# Nanobody Design Against a Bacterial Thioesterase-like Protein

The target was a bacterial thioesterase-like protein: MSLAPYECQVLAAWLDYNGHMNVASYLKVFDVATDHVFAQLGIGPEYVEEAKSSLFAVEQHLVYDRELREGDKVAVRASMLEVTDKKLHIIMTMHNLDGAYQAASCEHLFIHVDMVTRRAVSWGSDVQTRLRSYVEPLVDNALKSRINRAIQVQR

The starting nanobody, numbered sequentially rather than by an antibody scheme, was: EVQLVESGGGLVQPGGSLRLSCAASGVTFRPYLMGWFRQAPGKGREFVATHIDFSSGTRTNYADSVKGRFTISRDNAGNSVYLQMNSLRAEDTAVYYCLFYVGGRALPGGGPFYWGQGTQVTVSS

Predicted starting complex, target first:
Amino acid sequence: MSLAPYECQVLAAWLDYNGHMNVASYLKVFDVATDHVFAQLGIGPEYVEEAKSSLFAVEQHLVYDRELREGDKVAVRASMLEVTDKKLHIIMTMHNLDGAYQAASCEHLFIHVDMVTRRAVSWGSDVQTRLRSYVEPLVDNALKSRINRAIQVQR
Amino acid sequence: EVQLVESGGGLVQPGGSLRLSCAASGVTFRPYLMGWFRQAPGKGREFVATHIDFSSGTRTNYADSVKGRFTISRDNAGNSVYLQMNSLRAEDTAVYYCLFYVGGRALPGGGPFYWGQGTQVTVSS
Repeated sequence: MSLAPYECQVLAAWLDYNGHMNVASYLKVFDVATDHVFAQLGIGPEYVEEAKSSLFAVEQHLVYDRELREGDKVAVRASMLEVTDKKLHIIMTMHNLDGAYQAASCEHLFIHVDMVTRRAVSWGSDVQTRLRSYVEPLVDNALKSRINRAIQVQR
Repeated sequence: EVQLVESGGGLVQPGGSLRLSCAASGVTFRPYLMGWFRQAPGKGREFVATHIDFSSGTRTNYADSVKGRFTISRDNAGNSVYLQMNSLRAEDTAVYYCLFYVGGRALPGGGPFYWGQGTQVTVSS
């Protein structure tokens, strides 16, 4: 299974006084891209309502590669690195399509939480099987060197 | 595996025209970007033109040095991109590379940016 990229355009409100996208706005875009990913995985708002369980970000590791400017057309891709009984490990990359370069990456660790008890909870077996169908080997050597430096899914 | 092959380069006099083509194979998801970069001897690779096709709309971009002279276009299937180059100048001499950005899973070749092998354009009298 594959995940479609999230599409956006850099807004004026996201800029610092140098006319470049500020560092907080990179994370905001990655956060919105996370909603896009969860919707495709079937673990978005409808899942939260039906299963009474949701995903909480536990750790994130950002690397900023290049600046973005107002009006740039941006695509954010996601790769599922690992699915455990309670966690998702995802790497996202942000690309400027106007300039044809990678602007940033964000490694994410999410934990599945029961919204009533507020405790970590295992996936249902059908859900876990579906999520694991998105797992793929990472083939980009530069991106491989960024993951698993501080974030460890087995903690 | 995504593979891109350029064609249409050659030798042309100043003021002449060329049309570059780039065909893709192995594309299983809509290309979000198709474009052209060029590299002159002893210089870095530089942007020429791009066509971006998001679900919200399309955009074409041109380097200032080629605006009004070059036109980017694509076929209806979206797997081929073209660069019509008119009023060519000596400074347009370079190897021209096509570039795709392919959405979805891009396992072979490292993606999501895929480059062609290049086609030589030489403008001289």

Every structure and binding outcome described here was computed rather than measured.

## CDR3 and the target's strands

The first mutant changed the binder's Gly103 to Glu and Leu107 to Val, both in CDR3. The predicted outcome was essentially no change in affinity. Gly103 had grazed the target's Pro5, and glutamate added only glancing contact with target Ala4 and Arg77. Valine, like leucine, just reached target Val139. Neither side chain found a substantial partner, and the starting design remained the current lead.

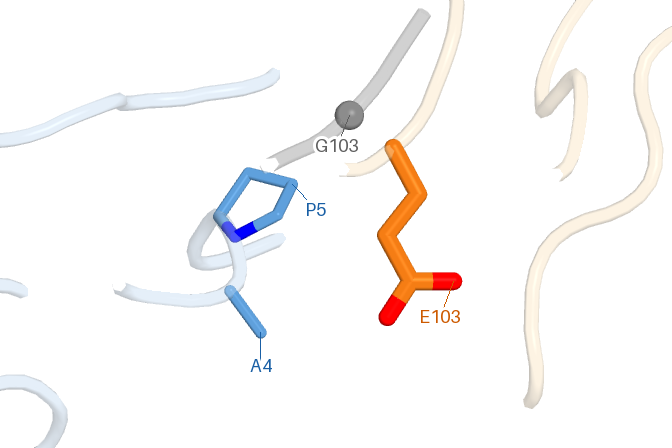
Gly103 to Glu near target Ala4 and Pro5, with the old side chain gray, the new one orange and target residues blue. Only one of the repeated predictions is pictured each time, with dashes for its possible hydrogen bonds; the text follows the consensus of the predictions, so the two can differ.

Changing the binder's Tyr101 to Ile and Gly110 to Ser made predicted binding weaker. No reliable binding pose emerged. Tyr101 had lain against the target's Ala75, Arg77, His95 and Leu97 and hydrogen-bonded to His95, whereas Gly110 had only brushed target Val139. Isoleucine has neither a broad ring nor a hydroxyl, a plausible cause, although the serine may have contributed.

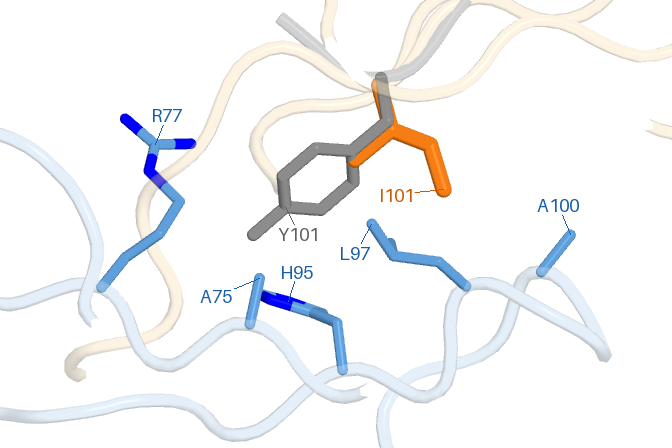
Tyr101 to Ile beside target Ala75, Arg77, His95 and Leu97.

Gly103 to Glu with Gly110 to Val, within the binder's CDR3, was predicted to disfavor binding. The complex could not be modelled with confidence. Because Glu103 had been tolerated in the first mutant, suspicion fell on position 110. Its faint contact explained little, but glycine can adopt backbone conformations that other residues resist.

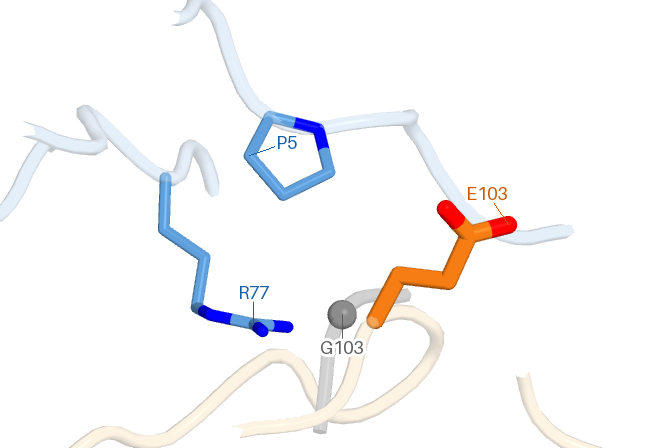
Gly103 to Glu near target Pro5 and Arg77.

After the binder's Tyr101 was changed to Pro and Leu107 to Phe, predicted binding was far worse than that of the current lead. The pose was again uncertain. Proline could replace neither the tyrosine's packing nor its hydrogen bond to target His95, and it also restricts the backbone. Any effect of the bulkier residue at 107 could not be separated out.

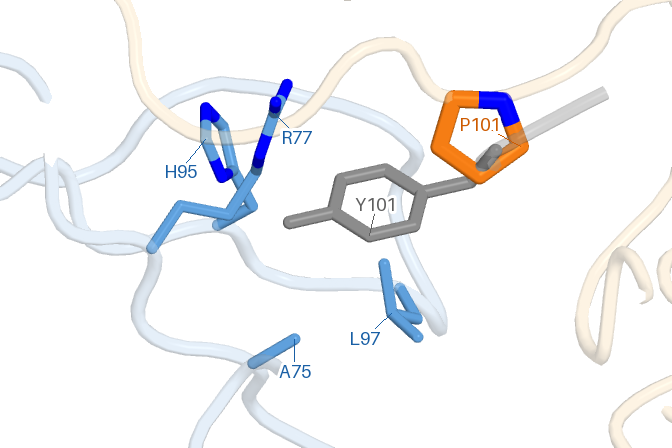
Tyr101 to Pro beside target Ala75, Arg77, His95 and Leu97.

With Gly103 to Thr and Pro112 to Ile, the nanobody ended up a much weaker binder in the prediction. It had no dependable placement on the target. Pro112 had rested against the target's Arg77 and His95, and its ring may also have held CDR3 in shape. Isoleucine kept the nonpolar character without that constraint, though the branched threonine could also have disturbed the loop.

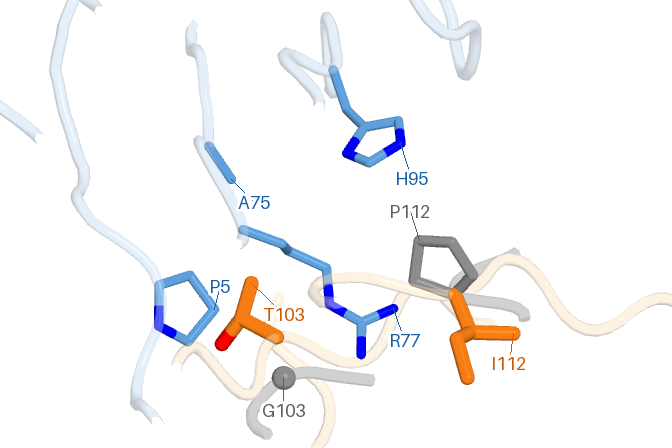
Pro112 to Ile and Gly103 to Thr near target Pro5, Arg77 and His95.

For the binder's Tyr101 to Gln and Arg105 to Ser, the predicted outcome was a large loss of affinity. No convincing pose was found. Arg105 had formed a salt bridge with the target's Glu136 and a hydrogen bond to the backbone of target Met1, both probably beyond serine's reach. Glutamine can hydrogen-bond but lacks tyrosine's flat packing surface. Either mutation could have been responsible.

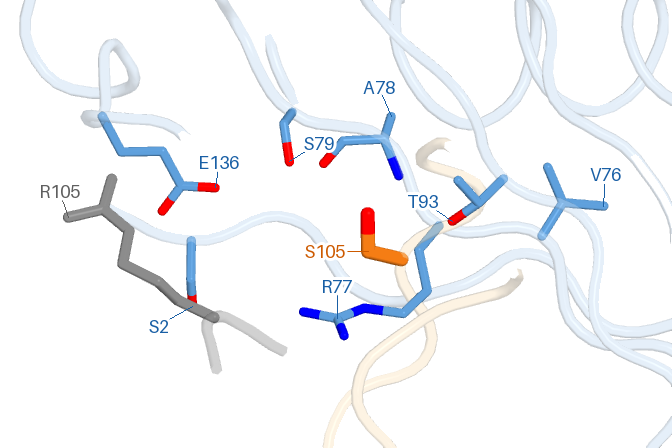
Arg105 to Ser near target Ser2, Arg77 and Glu136.

Changing the binder's Val102 to Pro and Leu107 to Val made predicted binding stronger. The mutated residues still only skimmed the target's Arg77 and Val139, respectively. Elsewhere, the backbone of binder Arg105 gained a hydrogen bond to target Arg77, and framework Phe37 gained packing on target Asp98 and Gly99, while binder Ile52 lost packing. Val107 had already appeared in a neutral mutant, so proline may have helped by stiffening CDR3, though it was never tested alone. This mutant became the current lead.

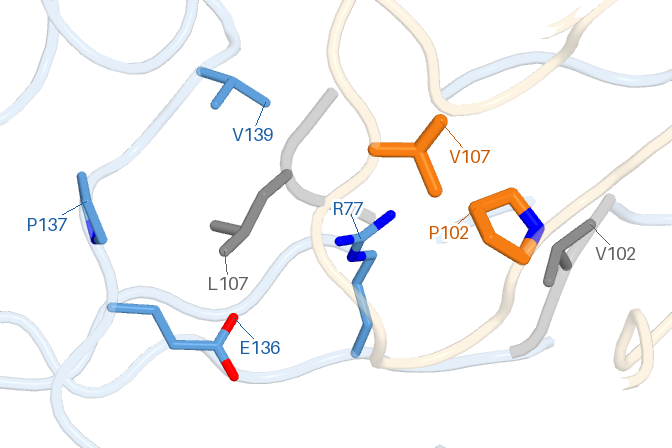
Leu107 to Val and Val102 to Pro near target Arg77, Glu136 and Val139.

## CDR2 and the later stretch of CDR3

Arg59 to Tyr in the binder's CDR2, with Phe113 to Ile in CDR3, was predicted to disfavor binding strongly. The model gave no trustworthy pose. In the current lead, Arg59 had formed a salt bridge with the target's Glu7, and Phe113 had covered the target's His95, Leu97, Ala100 and Tyr101. The mutations removed both a charge pair and a broad aromatic contact, so this mutant alone could not distinguish their importance.

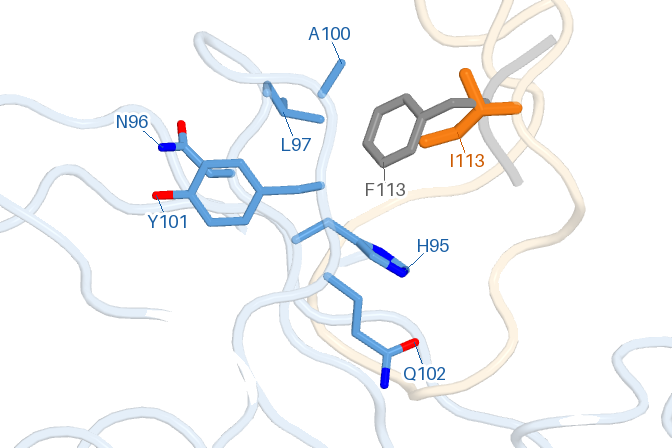
Phe113 to Ile beside target His95, Leu97, Ala100 and Tyr101.

Predicted binding after the binder's Ile52 to Met and Ala106 to Asp was far poorer than that of the current lead. Its placement was unresolved. Ile52 had made only marginal contact with the target's Glu7 and Leu97, and Ala106 with target Arg77 and Glu136. Aspartate might have been repelled by Glu136, but such light contacts did not establish a cause.

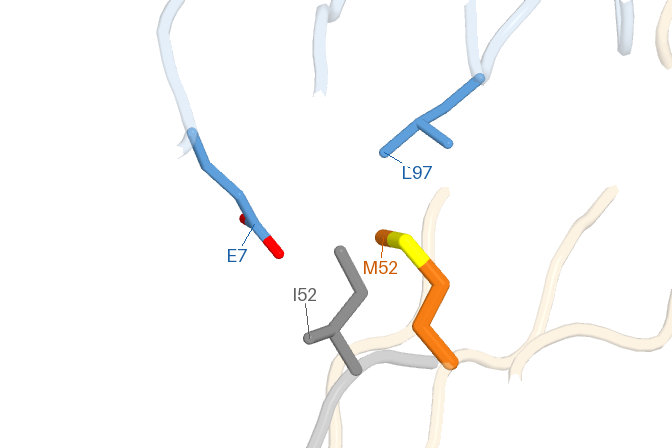
Ile52 to Met near target Glu7 and Leu97.

With Arg59 to Tyr and Gly111 to Ser, the nanobody became a stronger binder in the prediction. Tyr59 gave up the salt bridge with target Glu7, instead hydrogen-bonding to target Gln9 and packing against both it and target Lys73. A neutral ring plausibly suited the lysine's hydrocarbon stem better than another positive charge did. Ser111, like glycine, merely brushed target Asp140.

The binder's Tyr32 and Ile52 also gained packing, while two backbone hydrogen bonds from CDR3 to target Arg77 disappeared. Both mutations were carried into the current lead. Since Tyr59 was acceptable here, Ile113 became the likelier cause of the earlier loss.

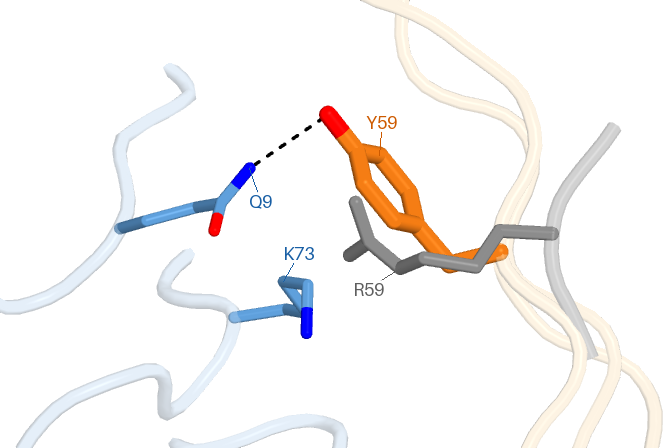
Arg59 to Tyr beside target Gln9 and Lys73.

## The aromatic contacts

For the binder's Phe54 to Tyr and Pro108 to Met, the prediction was a steep loss of affinity. No pose could be assigned confidently. Phe54, in CDR2, had nestled against the target's Glu7, Lys73 and Leu97, where an added hydroxyl may have lacked room or a partner. Pro108 had leaned on target Glu136, and its replacement could also have altered CDR3.

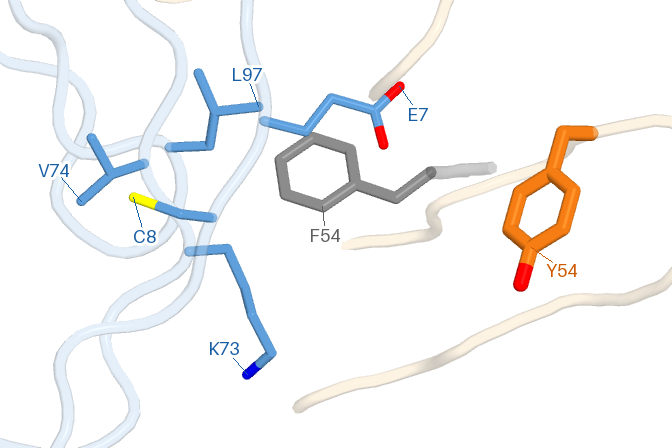
Phe54 to Tyr beside target Glu7, Lys73 and Leu97.

Changing the binder's Phe54 to Trp and Gly104 to Gln made predicted binding much weaker. The mutant had no well-defined pose. Tryptophan may have been too large for the space phenylalanine filled. Gly104 had hydrogen-bonded to target Arg77 through its backbone, a close approach that a side chain could have obstructed.

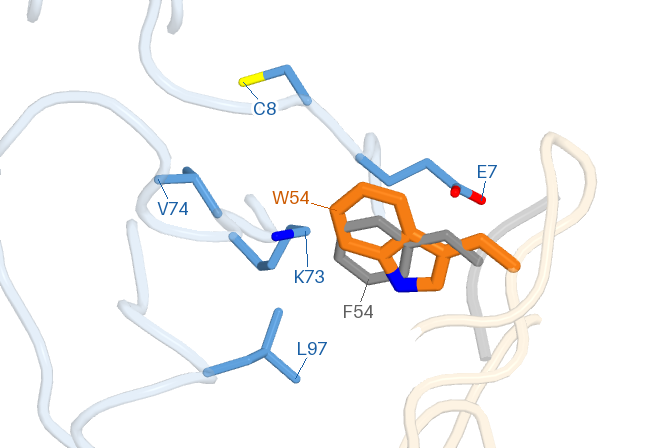
Phe54 to Trp beside target Glu7, Lys73 and Leu97.

Tyr59 to Phe with Phe113 to Leu, both at the binder's interface, was predicted to be highly unfavorable for binding. The docking was uncertain. Phenylalanine at 59 lacked the hydroxyl needed to bond with target Gln9, while leucine at 113, like isoleucine before it, offered no flat ring to the surface around target His95. Either conservative-looking mutation may have removed something important.

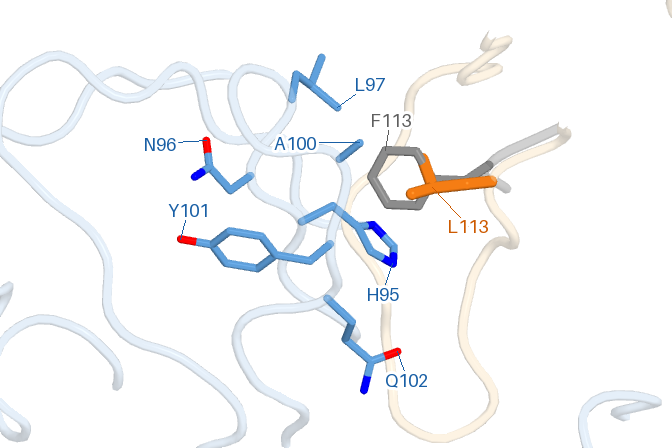
Phe113 to Leu beside target His95, Leu97, Ala100 and Tyr101.

After the binder's Arg30 to Ser and Tyr59 to Arg, predicted binding fell far below that of the current lead. No credible pose remained. The reversion removed the ring that had lain on the target's Gln9 and Lys73, but earlier designs had docked with Arg59, so this seemed an incomplete explanation. Arg30, in CDR1, had no consistent target contact, leaving its role unclear.

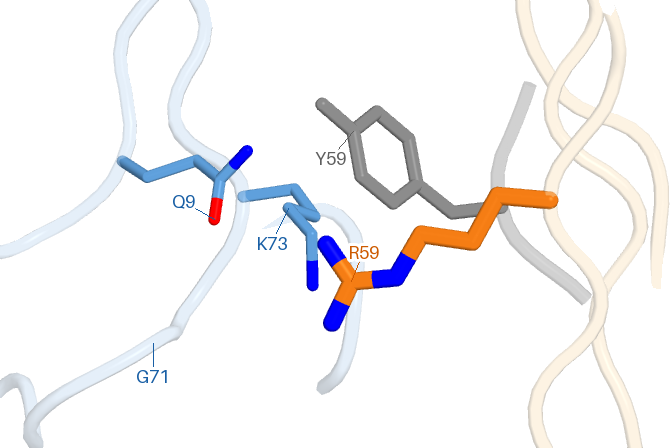
Tyr59 to Arg near target Gln9, Gly71 and Lys73.

With Phe54 to Tyr and Tyr59 to Phe, the nanobody was predicted to be a far weaker binder. It moved to a different pose. Tyr54 now lay against the target's Lys28 and hydrogen-bonded to target Asp31, while Phe59 met target Trp14, Val29 and Val32. These new contacts did not compensate, suggesting that the original site depended on which ring carried a hydroxyl.

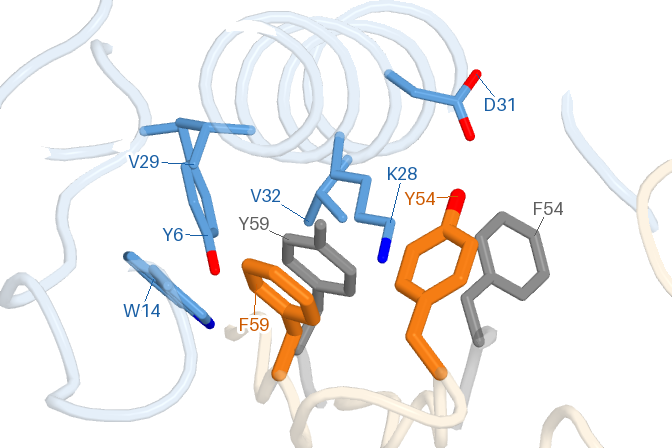
Phe54 to Tyr and Tyr59 to Phe with target Trp14, Lys28, Val29, Asp31 and Val32.

## The flanks and middle of CDR3

For the binder's Gly110 to Thr and Phe113 to Tyr, the predicted outcome was a large drop in affinity. The pose could not be pinned down. Tyrosine preserved the ring at 113 but brought a hydroxyl toward the partly nonpolar patch around target Leu97 and Ala100. Gly110 had only grazed target Val139 and Asp140, yet every mutant replacing it had fared worse, so both mutations remained suspect.

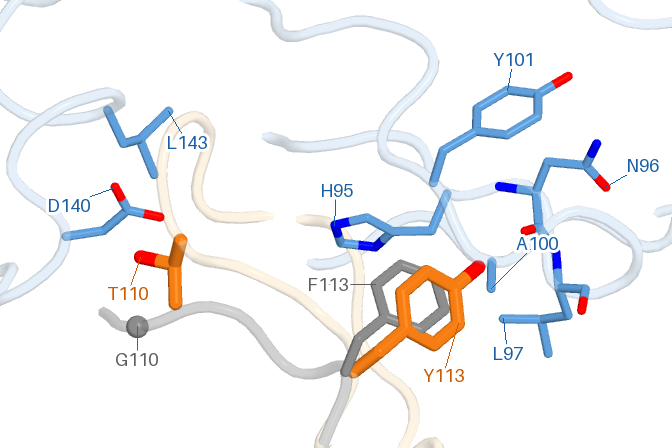
Phe113 to Tyr and Gly110 to Thr near target His95, Leu97, Ala100 and Asp140.

Changing the binder's Leu99 to Ile and Pro108 to Arg made predicted binding stronger. Ile99 packed against the target's Ala100, which leucine had scarcely reached, perhaps because its branching fitted better. Arg108 lost proline's contact with target Glu136 and found no steady partner. Binder Tyr32 gained packing on target Ala75, while binder Gly109 lost a backbone hydrogen bond to target Asp140. The contacts pointed toward Ile99, without isolating it, and both mutations were kept.

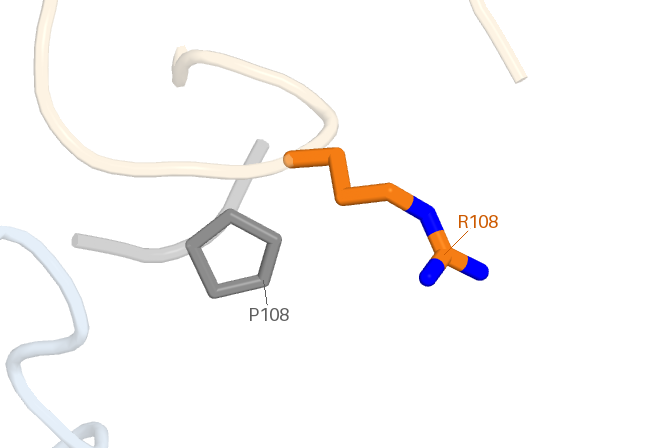
Pro108 to Arg, with no target residue close enough to be drawn.

## The complete interface

This last mutant was the best design overall, with a confidently modelled interface and much stronger predicted binding than the start. It carried Arg59 to Tyr, Leu99 to Ile, Val102 to Pro, Leu107 to Val, Pro108 to Arg and Gly111 to Ser.

Its sequence was: EVQLVESGGGLVQPGGSLRLSCAASGVTFRPYLMGWFRQAPGKGREFVATHIDFSSGTYTNYADSVKGRFTISRDNAGNSVYLQMNSLRAEDTAVYYCIFYPGGRAVRGGSPFYWGQGTQVTVSS

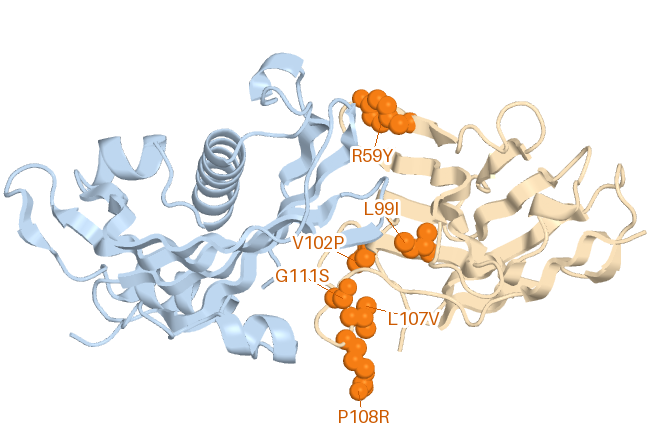
The final complex, with the target pale blue, the binder pale orange and the side chains that differ from the start as orange spheres.

The predictions favored broad aromatic contact around the target's His95 and Leu97. On the binder, this meant tyrosine at 101, hydrogen-bonded to His95, and phenylalanine at 113, supported by Pro112 and by Ile99 against target Ala100. Along the target's Glu7, Gln9 and Lys73, they favored phenylalanine at binder position 54 and tyrosine at 59, with binder Tyr32 and Ser55 hydrogen-bonding to Glu7. Target Arg77 was engaged through the backbone of the binder's Pro102 and Gly104.

Because mutations came in pairs, the cautions were inferences. The predictions argued against nonaromatic residues at binder positions 101 and 113, an added hydroxyl at 54 or 113, a larger ring at 54, phenylalanine at 59, and side chains in place of Gly104 or Gly110.